Engineer: What surface of the target does the binder cover?

Analyst: A patch of strands and neighbouring loops on a TfoX N-terminal domain-containing protein from Actinomyces, where methionine, proline and tyrosine side chains lie near charged ones. Structures and binding changes alike are a computational model's predictions, not measurements.

Engineer: The binder is a nanobody, numbered sequentially along its chain.

Target: MATTARTAERLARLLGPGARTRPMMGEYVLYWRDRVVGGLYDERLLLKDVAAVREAAPDAPLEEPYPGARPLRRLPLPDDEHSAGALVELLEAAWDQVPPPQRRCGKRDRGPRWSR

Starting nanobody: QVQLQESGGGLVQAGESLRLSCAASGGTSSIIVMGWFRQAPGKEREFVASIDRDGNPKYAMDFVKGRFTISRDNSKNTLYLQMNSLKPEDTAVYYCAALFYGDGRDIANLEEYWGQGTQVTVSS

Co-folded model of the target and the binder:
């Protein structure tokens, strides 16, 4: 089962205006302050395995978002303001440990036309 | 360059079945996941189903419950969508999509490629 839009919308709402999700093949890429920090895969919150995340959640399991992908850390989805605040603190600590956006500074790829 | 070509769309009556096909060519060994999306008039494109390279399918919840089956034939590099018990609400352009890794097998560098779409029209 993929990830529902409801789960992605709830996560973004709980994390606040620094968060954005982008749909991708039935799952979602999670941005924090314009950097990719993880995503939602099969209703799981997976974060990039940077030092801040390893320190905050050393026992969190490593799981692949897609077969053969770089493994990510699975964390609980937040369900209230307290758990969302804790996740925001983690994302702030991780932010400078993930790369800034690389693809076409300020420009996005076009959709279906590219298959031609 | 990956190229995706859908076929199998058409006009059918409610209750009938269609099978959509998507032939993939060029650079196909790098595909992680293939999937189907649809876009009805006046609506945003929505995810229908995906299948990874190991043949594990995933479905969008509820609106296709038990009626649609995604599959692939690795020998032909072809993706299928079997659509049974079609309803007028299934009327849409159906798109094939493929997902690739970019640099580092990193989710930040995923690339999506799309077919041109095939029209499915279900009359009541």
């Amino acid at each position: 089962m993929a990830t529902t839009a409801r789960t992605a919308e709830r996560l973004a709402r709980l994390l606040g205006p620094g968060a954005r999700t982008r749909p991708m093949m039935g799952e979602y890429v999670l941005y924090w302050r314009d950097r990719v920090v993880g995503g939602l895969y099969d209703e799981r919150l997976l974060l990039k395995d940077v030092a801040a995340v390893r320190e905050a959640a050393p026992d969190a399991p490593l799981e692949e978002p897609y077969p053969g992908a770089r493994p990510l850390r699975r964390l609980p989805l937040p369900d209230d303001e307290h758990s969302a605040g804790a996740l925001v603190e983690l994302l702030e600590a991780a932010w400078d440990q993930v790369p800034p956006p690389q693809r076409r500074c300020g420009k996005r790829d076009r959709g279906p036309r590219w298959s031609r | 360059q990956v190229q995706l070509q859908e076929s199998g769309g058409g006009l059918v009556q409610a209750g009938e079945s269609l099978r959509l096909s998507c032939a993939a060519s060029g650079g196909t060994s790098s595909i992680i996941v293939m999937g189907w999306f649809r876009q009805a008039p006046g609506k945003e494109r929505e995810f229908v189903a995906s299948i990874d390279r190991d043949g594990n399918p995933k479905y969008a919840m509820d609106f296709v419950k038990g009626r649609f089956t995604i599959s692939r034939d690795n020998s032909k590099n072809t993706l299928y969508l079997q659509m049974n018990s079609l309803k007028p609400e299934d009327t849409a352009v159906y798109y094939c999509a493929a997902l690739f890794y970019g640099d580092g097998r990193d989710i930040a560098n995923l690339e999506e490629y799309w077919g041109q779409g095939t029209q499915v029209t279900v009359s009541s």

Each round is compared with the incumbent, the best design so far. What does p.Val33Thr in CDR1 do?

Analyst: The modelled interaction is essentially unchanged. Valine packs against the target's Met25 and Tyr66, while the similarly shaped but more polar threonine keeps only Met25. The starting design stays.

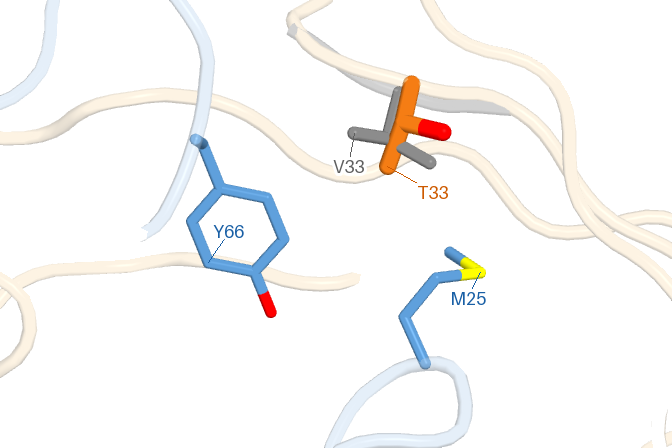
The p.Val33Thr site beside Met25 and Tyr66, with the old side chain gray, the new one orange and target residues blue. In every panel, a dashed line is a polar contact in that particular model; a bond that most other predictions lack is treated as absent in the text.

Engineer: And p.Gly104Trp in CDR3?

Analyst: Predicted binding weakens, so it is dropped. Glycine's backbone hydrogen-bonds to the target's Arg70, which tryptophan only grazes. The loop may need glycine's flexibility or small size here.

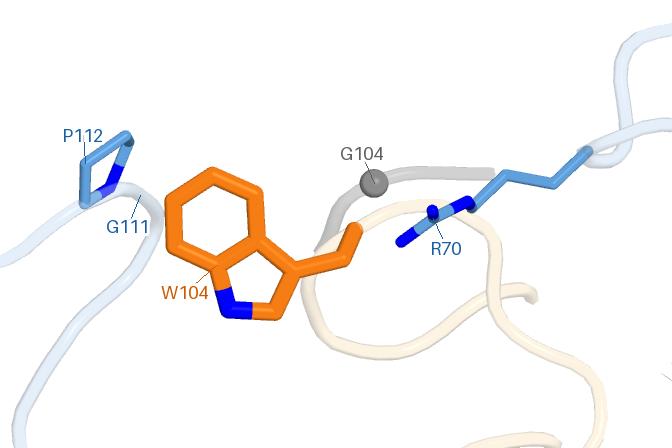
The p.Gly104Trp substitution with target Arg70, Gly111 and Pro112.

Engineer: Next door, p.Arg105Ile?

Analyst: The modelled interaction holds level, and the incumbent stands. Arginine's hydrogen bonds to the backbone of target Gly68 and Arg70 disappear. Possibly compensating, binder Ile107 reaches target Leu72, and binder Glu112 bonds to the target's Met25 backbone.

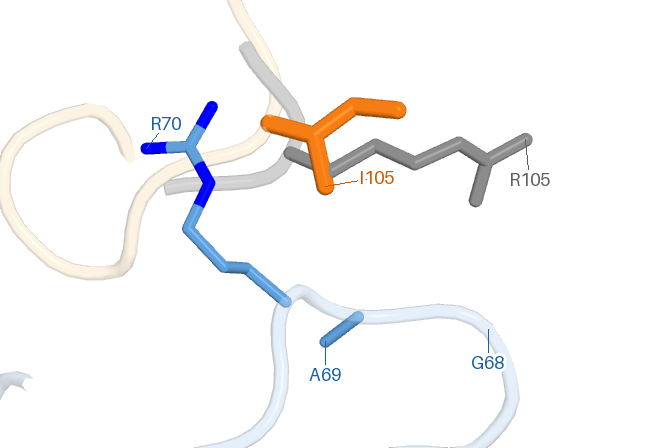
The p.Arg105Ile substitution with target Gly68, Ala69 and Arg70.

Engineer: What about p.Lys58Arg in CDR2?

Analyst: No real change is predicted, so lysine stays. It forms salt bridges with target Glu27 and Asp42. Arginine keeps Glu27 and bonds to the target's Pro65 backbone, but loses Asp42 and approaches the like charge of target Arg44, plausibly an even trade.

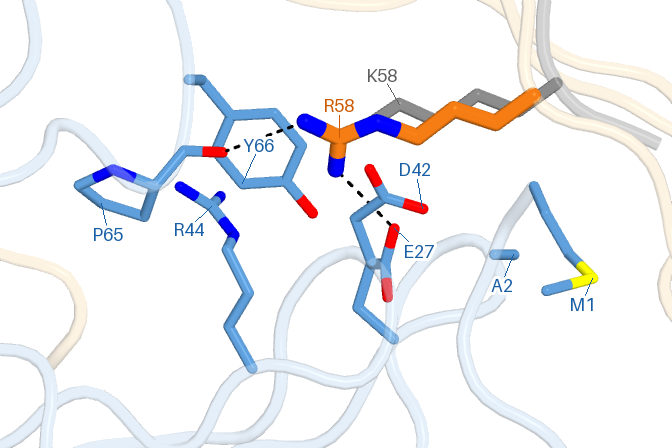
The p.Lys58Arg substitution amid target residues including Glu27, Asp42, Arg44 and Pro65.

Engineer: How does p.Ser50Ala/p.Ile107Val fare?

Analyst: The modelled interaction gets weaker, and neither is kept. In CDR2, alanine meets target Met25 as serine does. In CDR3, isoleucine rests on target Val36, Gly38 and Pro65, but the shorter valine reaches only Pro65. That is the likelier cause, though the pairing prevents certainty.

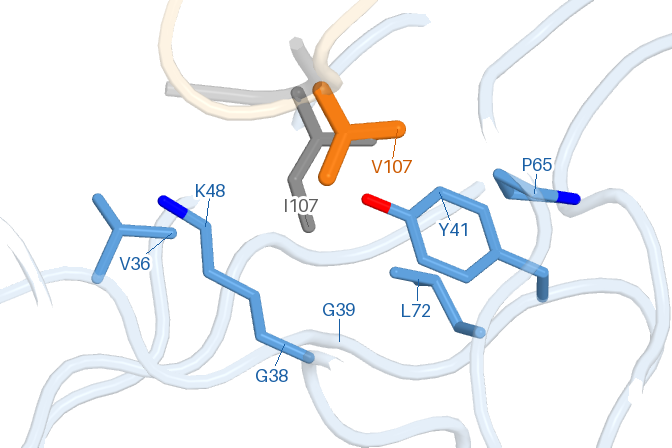
The p.Ile107Val site with target residues including Val36, Gly38 and Pro65.

Engineer: And p.Tyr101Phe in CDR3?

Analyst: This strengthens the modelled interaction and becomes the incumbent. Tyrosine packs on target Ala69 and hydrogen-bonds to its backbone. Phenylalanine gives up that bond but packs on both Ala69 and Tyr66, suggesting that a nonpolar ring settles better here. Binder Ile107 also gains target Leu72, and binder Glu112 bonds to the Met25 backbone.

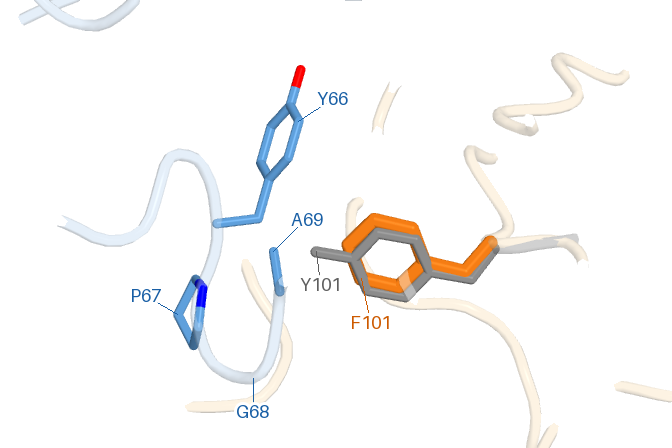
The p.Tyr101Phe substitution beside the target loop from Tyr66 to Ala69.

Engineer: What happens with p.Ile107Arg?

Analyst: Predicted binding is much weaker, so isoleucine stays. Its packing on target Val36, Gly38, Pro65 and Leu72 vanishes, and arginine finds no lasting partner. The binder shifts, and its Arg105 loses its bonds to the target backbone. A long, charged side chain seems ill suited to this nonpolar patch.

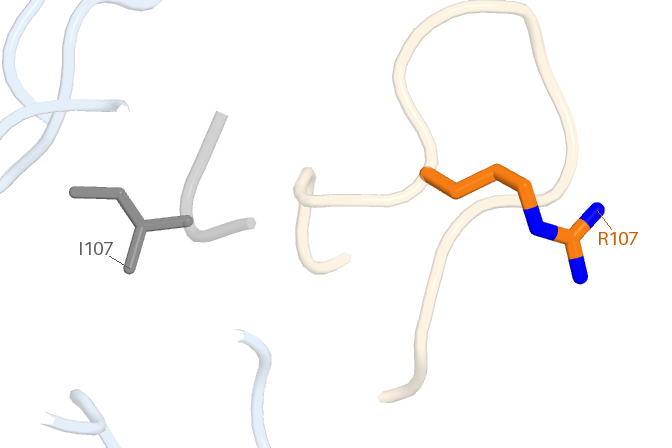
The p.Ile107Arg site with the old binder laid onto the new pose and no target residue near enough to draw.

Engineer: And its neighbour, p.Ala108Ser?

Analyst: The modelled interaction is about as strong as before, and alanine remains. Serine exchanges packing on target Val36 for a hydrogen bond to target Lys48, apparently of similar worth.

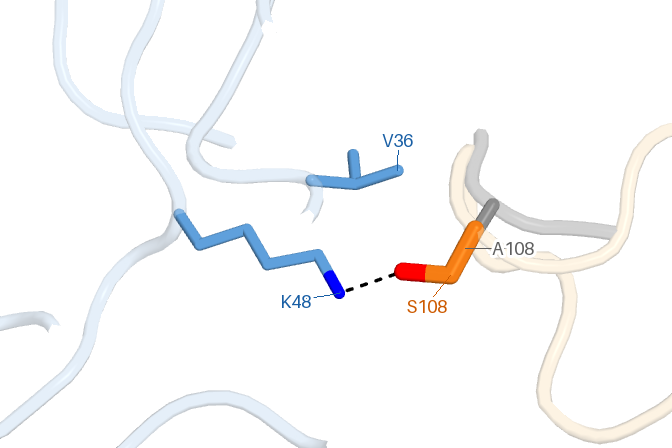
The p.Ala108Ser substitution with target Val36 and Lys48.

Engineer: What does p.Gly35Thr/p.Arg105Leu give?

Analyst: A far weaker modelled interaction, so both are discarded. Leucine keeps the backbone bond to target Arg70 but loses Gly68 and Ala69. Threonine in CDR1, like glycine, only brushes target Met25, yet binder Val33, Phe47 and Ser50 all lose their packing on that methionine. Since isoleucine is tolerated at 105, I suspect the added bulk at 35, but it is never tested alone.

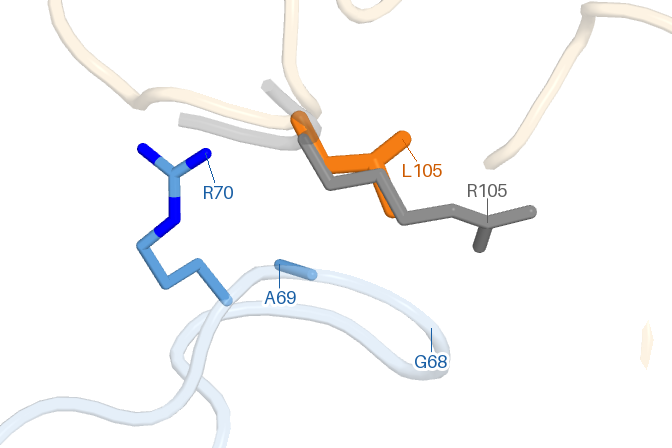
The p.Arg105Leu site with target Gly68, Ala69 and Arg70, the old binder laid onto the new pose.

Engineer: How about p.Phe101Trp/p.Glu112Val, both in CDR3?

Analyst: Predicted strength stays about even, and the incumbent holds. Tryptophan covers target Tyr66 and Ala69 as phenylalanine does. Valine loses glutamate's bond to the target's Met25 backbone and most of its contact with Met24. New packing elsewhere, including binder Leu110 on Tyr66, may offset that.

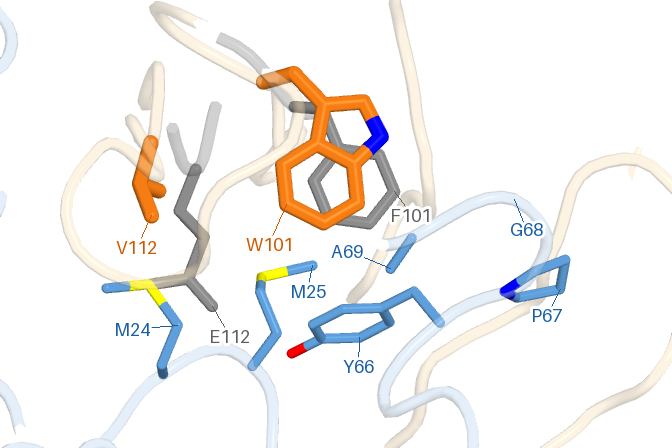
The p.Phe101Trp/p.Glu112Val substitutions with target residues including Met24, Met25, Tyr66 and Ala69.

Engineer: And p.Lys58Leu/p.Ala97Phe?

Analyst: The modelled interaction becomes far weaker, and the pair is dropped. The variant has no reliable placement, so its contacts cannot be read. Leucine cannot make lysine's salt bridges to target Glu27 and Asp42, and phenylalanine adds bulk where CDR3's Ala97 meets target Met25. Either could be responsible.

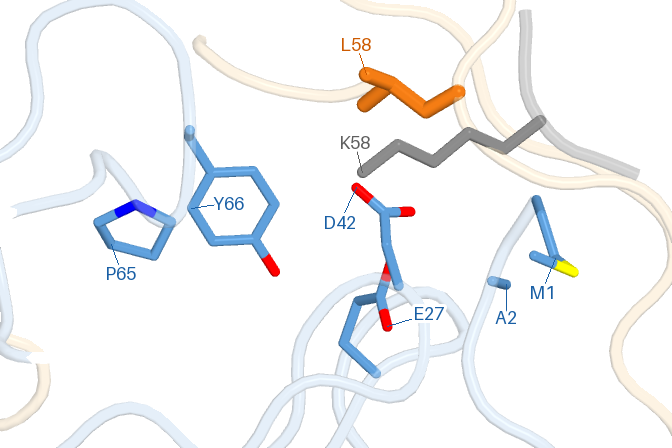
The p.Lys58Leu site laid onto the earlier design's pose, with target residues including Glu27 and Asp42.

Engineer: What comes of p.Asn56Ser/p.Gly102Arg?

Analyst: The modelled interaction gets stronger, and both join the incumbent. Position 56 in CDR2 has no stable contact before or after, and arginine in CDR3 merely skims target Arg104, where glycine has no steady partner. Elsewhere, binder Arg45 gains target Pro112 and binder Leu110 gains target Tyr66. The substituted residues' own contacts do not explain the gain, and neither can be credited alone.

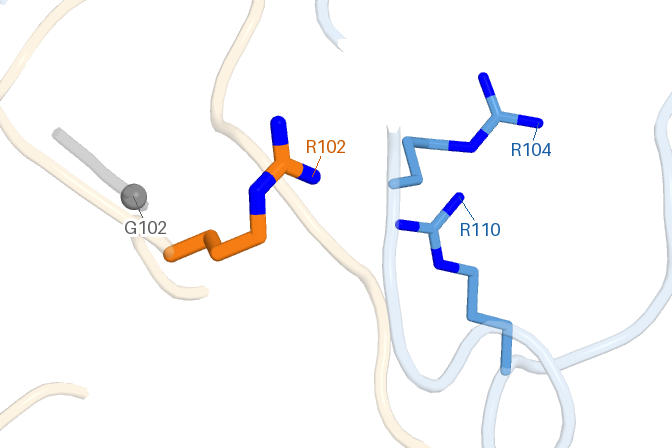
The p.Gly102Arg site with target Arg104 and Arg110.

Engineer: And p.Asp106Gln in CDR3?

Analyst: Binding is predicted to weaken, so aspartate stays. It forms salt bridges with target Lys48 and Arg70, whereas neutral glutamine only lies against Arg70. The negative charge probably matters beside these basic residues.

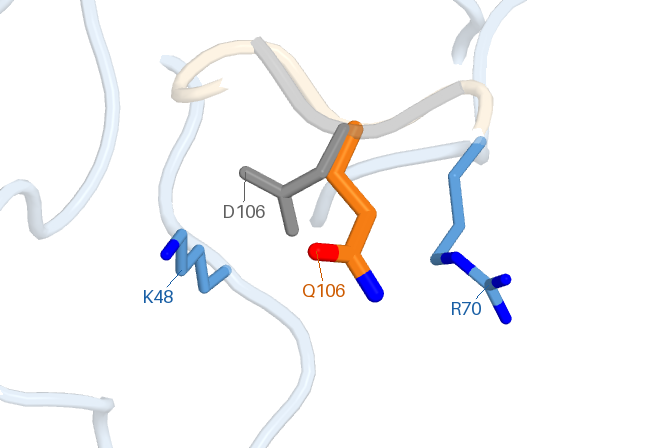
The p.Asp106Gln substitution with target Lys48 and Arg70.

Engineer: What about p.Glu111Asp in the same loop?

Analyst: It makes little difference to the modelled interaction and is not kept. The shorter aspartate loses glutamate's salt bridge to target Arg110, which suggests that bridge contributes little.

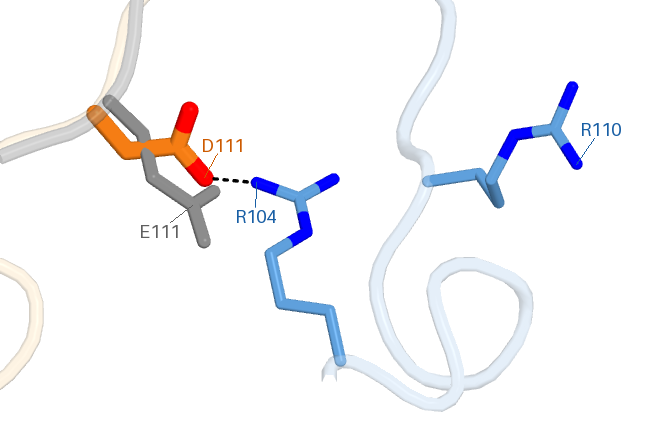
The p.Glu111Asp substitution with target Arg104 and Arg110.

Engineer: How does p.Ala108Gln do?

Analyst: A stronger modelled interaction makes it the incumbent. Glutamine keeps alanine's packing on target Val36 and adds a hydrogen bond to target Lys48. Its length probably allows both, whereas serine manages only the bond. Binder Asp106 loses its bridge to Lys48 but now also packs against target Arg70.

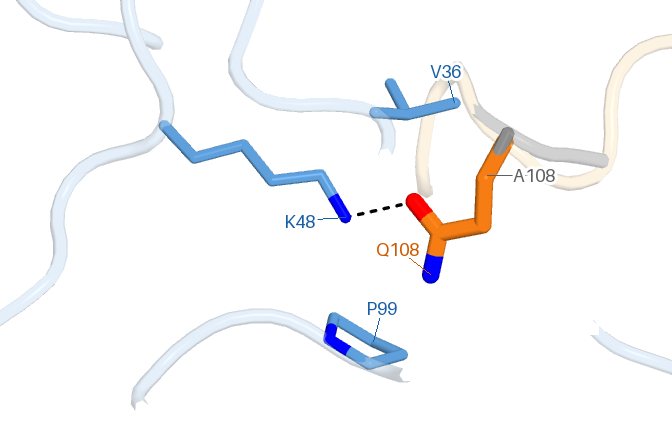
The p.Ala108Gln substitution with target Val36, Lys48 and Pro99.

Engineer: And p.Leu99Ile/p.Tyr113Phe in CDR3?

Analyst: Predicted binding holds steady, and neither is adopted. Isoleucine meets target Met24, Met25 and Tyr66 just as leucine does, and neither ring at 113 has a persistent contact.

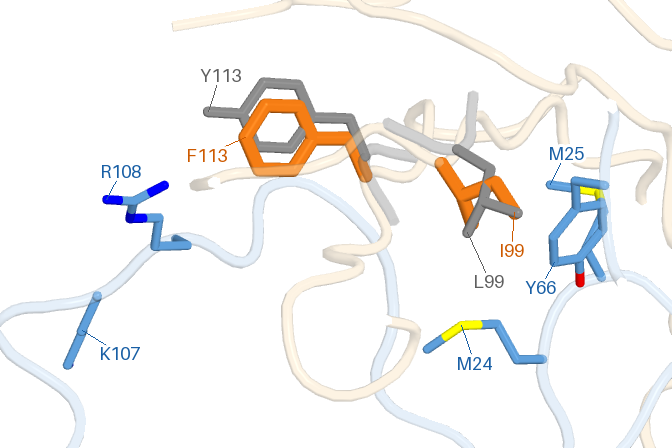
The p.Leu99Ile/p.Tyr113Phe substitutions with target residues including Met24, Met25 and Tyr66.

Engineer: What does p.Tyr59Phe/p.Ile107Val do?

Analyst: It weakens the modelled interaction, so the incumbent stays. Either ring at 59 in CDR2 only grazes target Met1 and Ala2. Valine keeps target Pro65 but loses Val36, Gly38 and Leu72. Both pairs containing it fare worse, which points to its shorter reach without proving it.

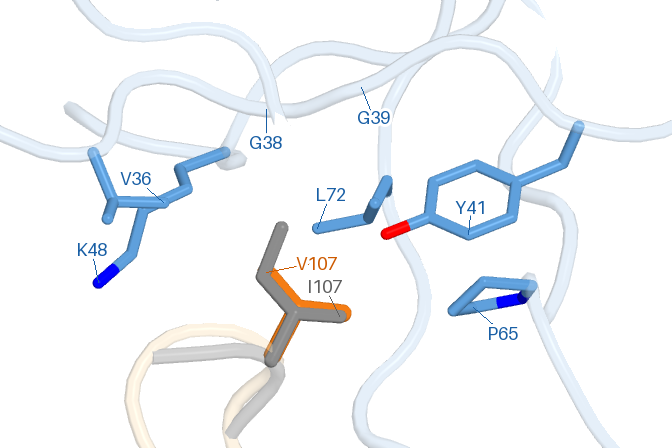
The p.Ile107Val site with target residues including Val36, Gly38, Pro65 and Leu72.

Engineer: Which design is best overall?

Analyst: The one carrying p.Asn56Ser/p.Tyr101Phe/p.Gly102Arg/p.Ala108Gln. Its modelled interaction is far stronger than the starting design's, with a confidently predicted interface.

Final nanobody: QVQLQESGGGLVQAGESLRLSCAASGGTSSIIVMGWFRQAPGKEREFVASIDRDGSPKYAMDFVKGRFTISRDNSKNTLYLQMNSLKPEDTAVYYCAALFFRDGRDIQNLEEYWGQGTQVTVSS

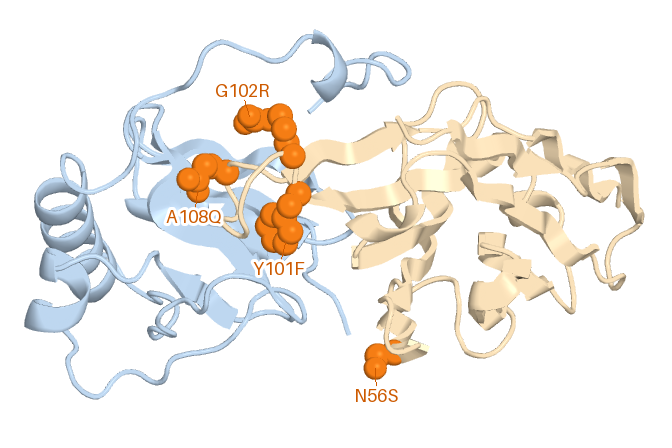
The final complex, with the target pale blue, the binder pale orange and side chains that differ from the start as orange spheres.

Engineer: So what does this target want from a binder?

Analyst: The predictions favor nonpolar packing with well-placed polar partners around it. Binder Val33, Phe37, Phe47, Ser50 and Leu99 enclose target Met25, and Ile107 covers target Val36, Gly38, Pro65 and Leu72. On the binder, they favor a nonpolar ring at 101 by target Ala69, glycine at 104, a positive charge at 58 by target Glu27 and Asp42, and a negative one at 106 by target Arg70. Position 108 does best with glutamine, which spans target Val36 and Lys48. Ser56 and Arg102 help as a pair, for unclear reasons.

The predictions argue against arginine at 107, tryptophan at 104 and neutralizing 106. Less certainly, because these come in pairs, avoid shortening 107, removing the charge at 58, or crowding target Met25 from binder positions 35 and 97.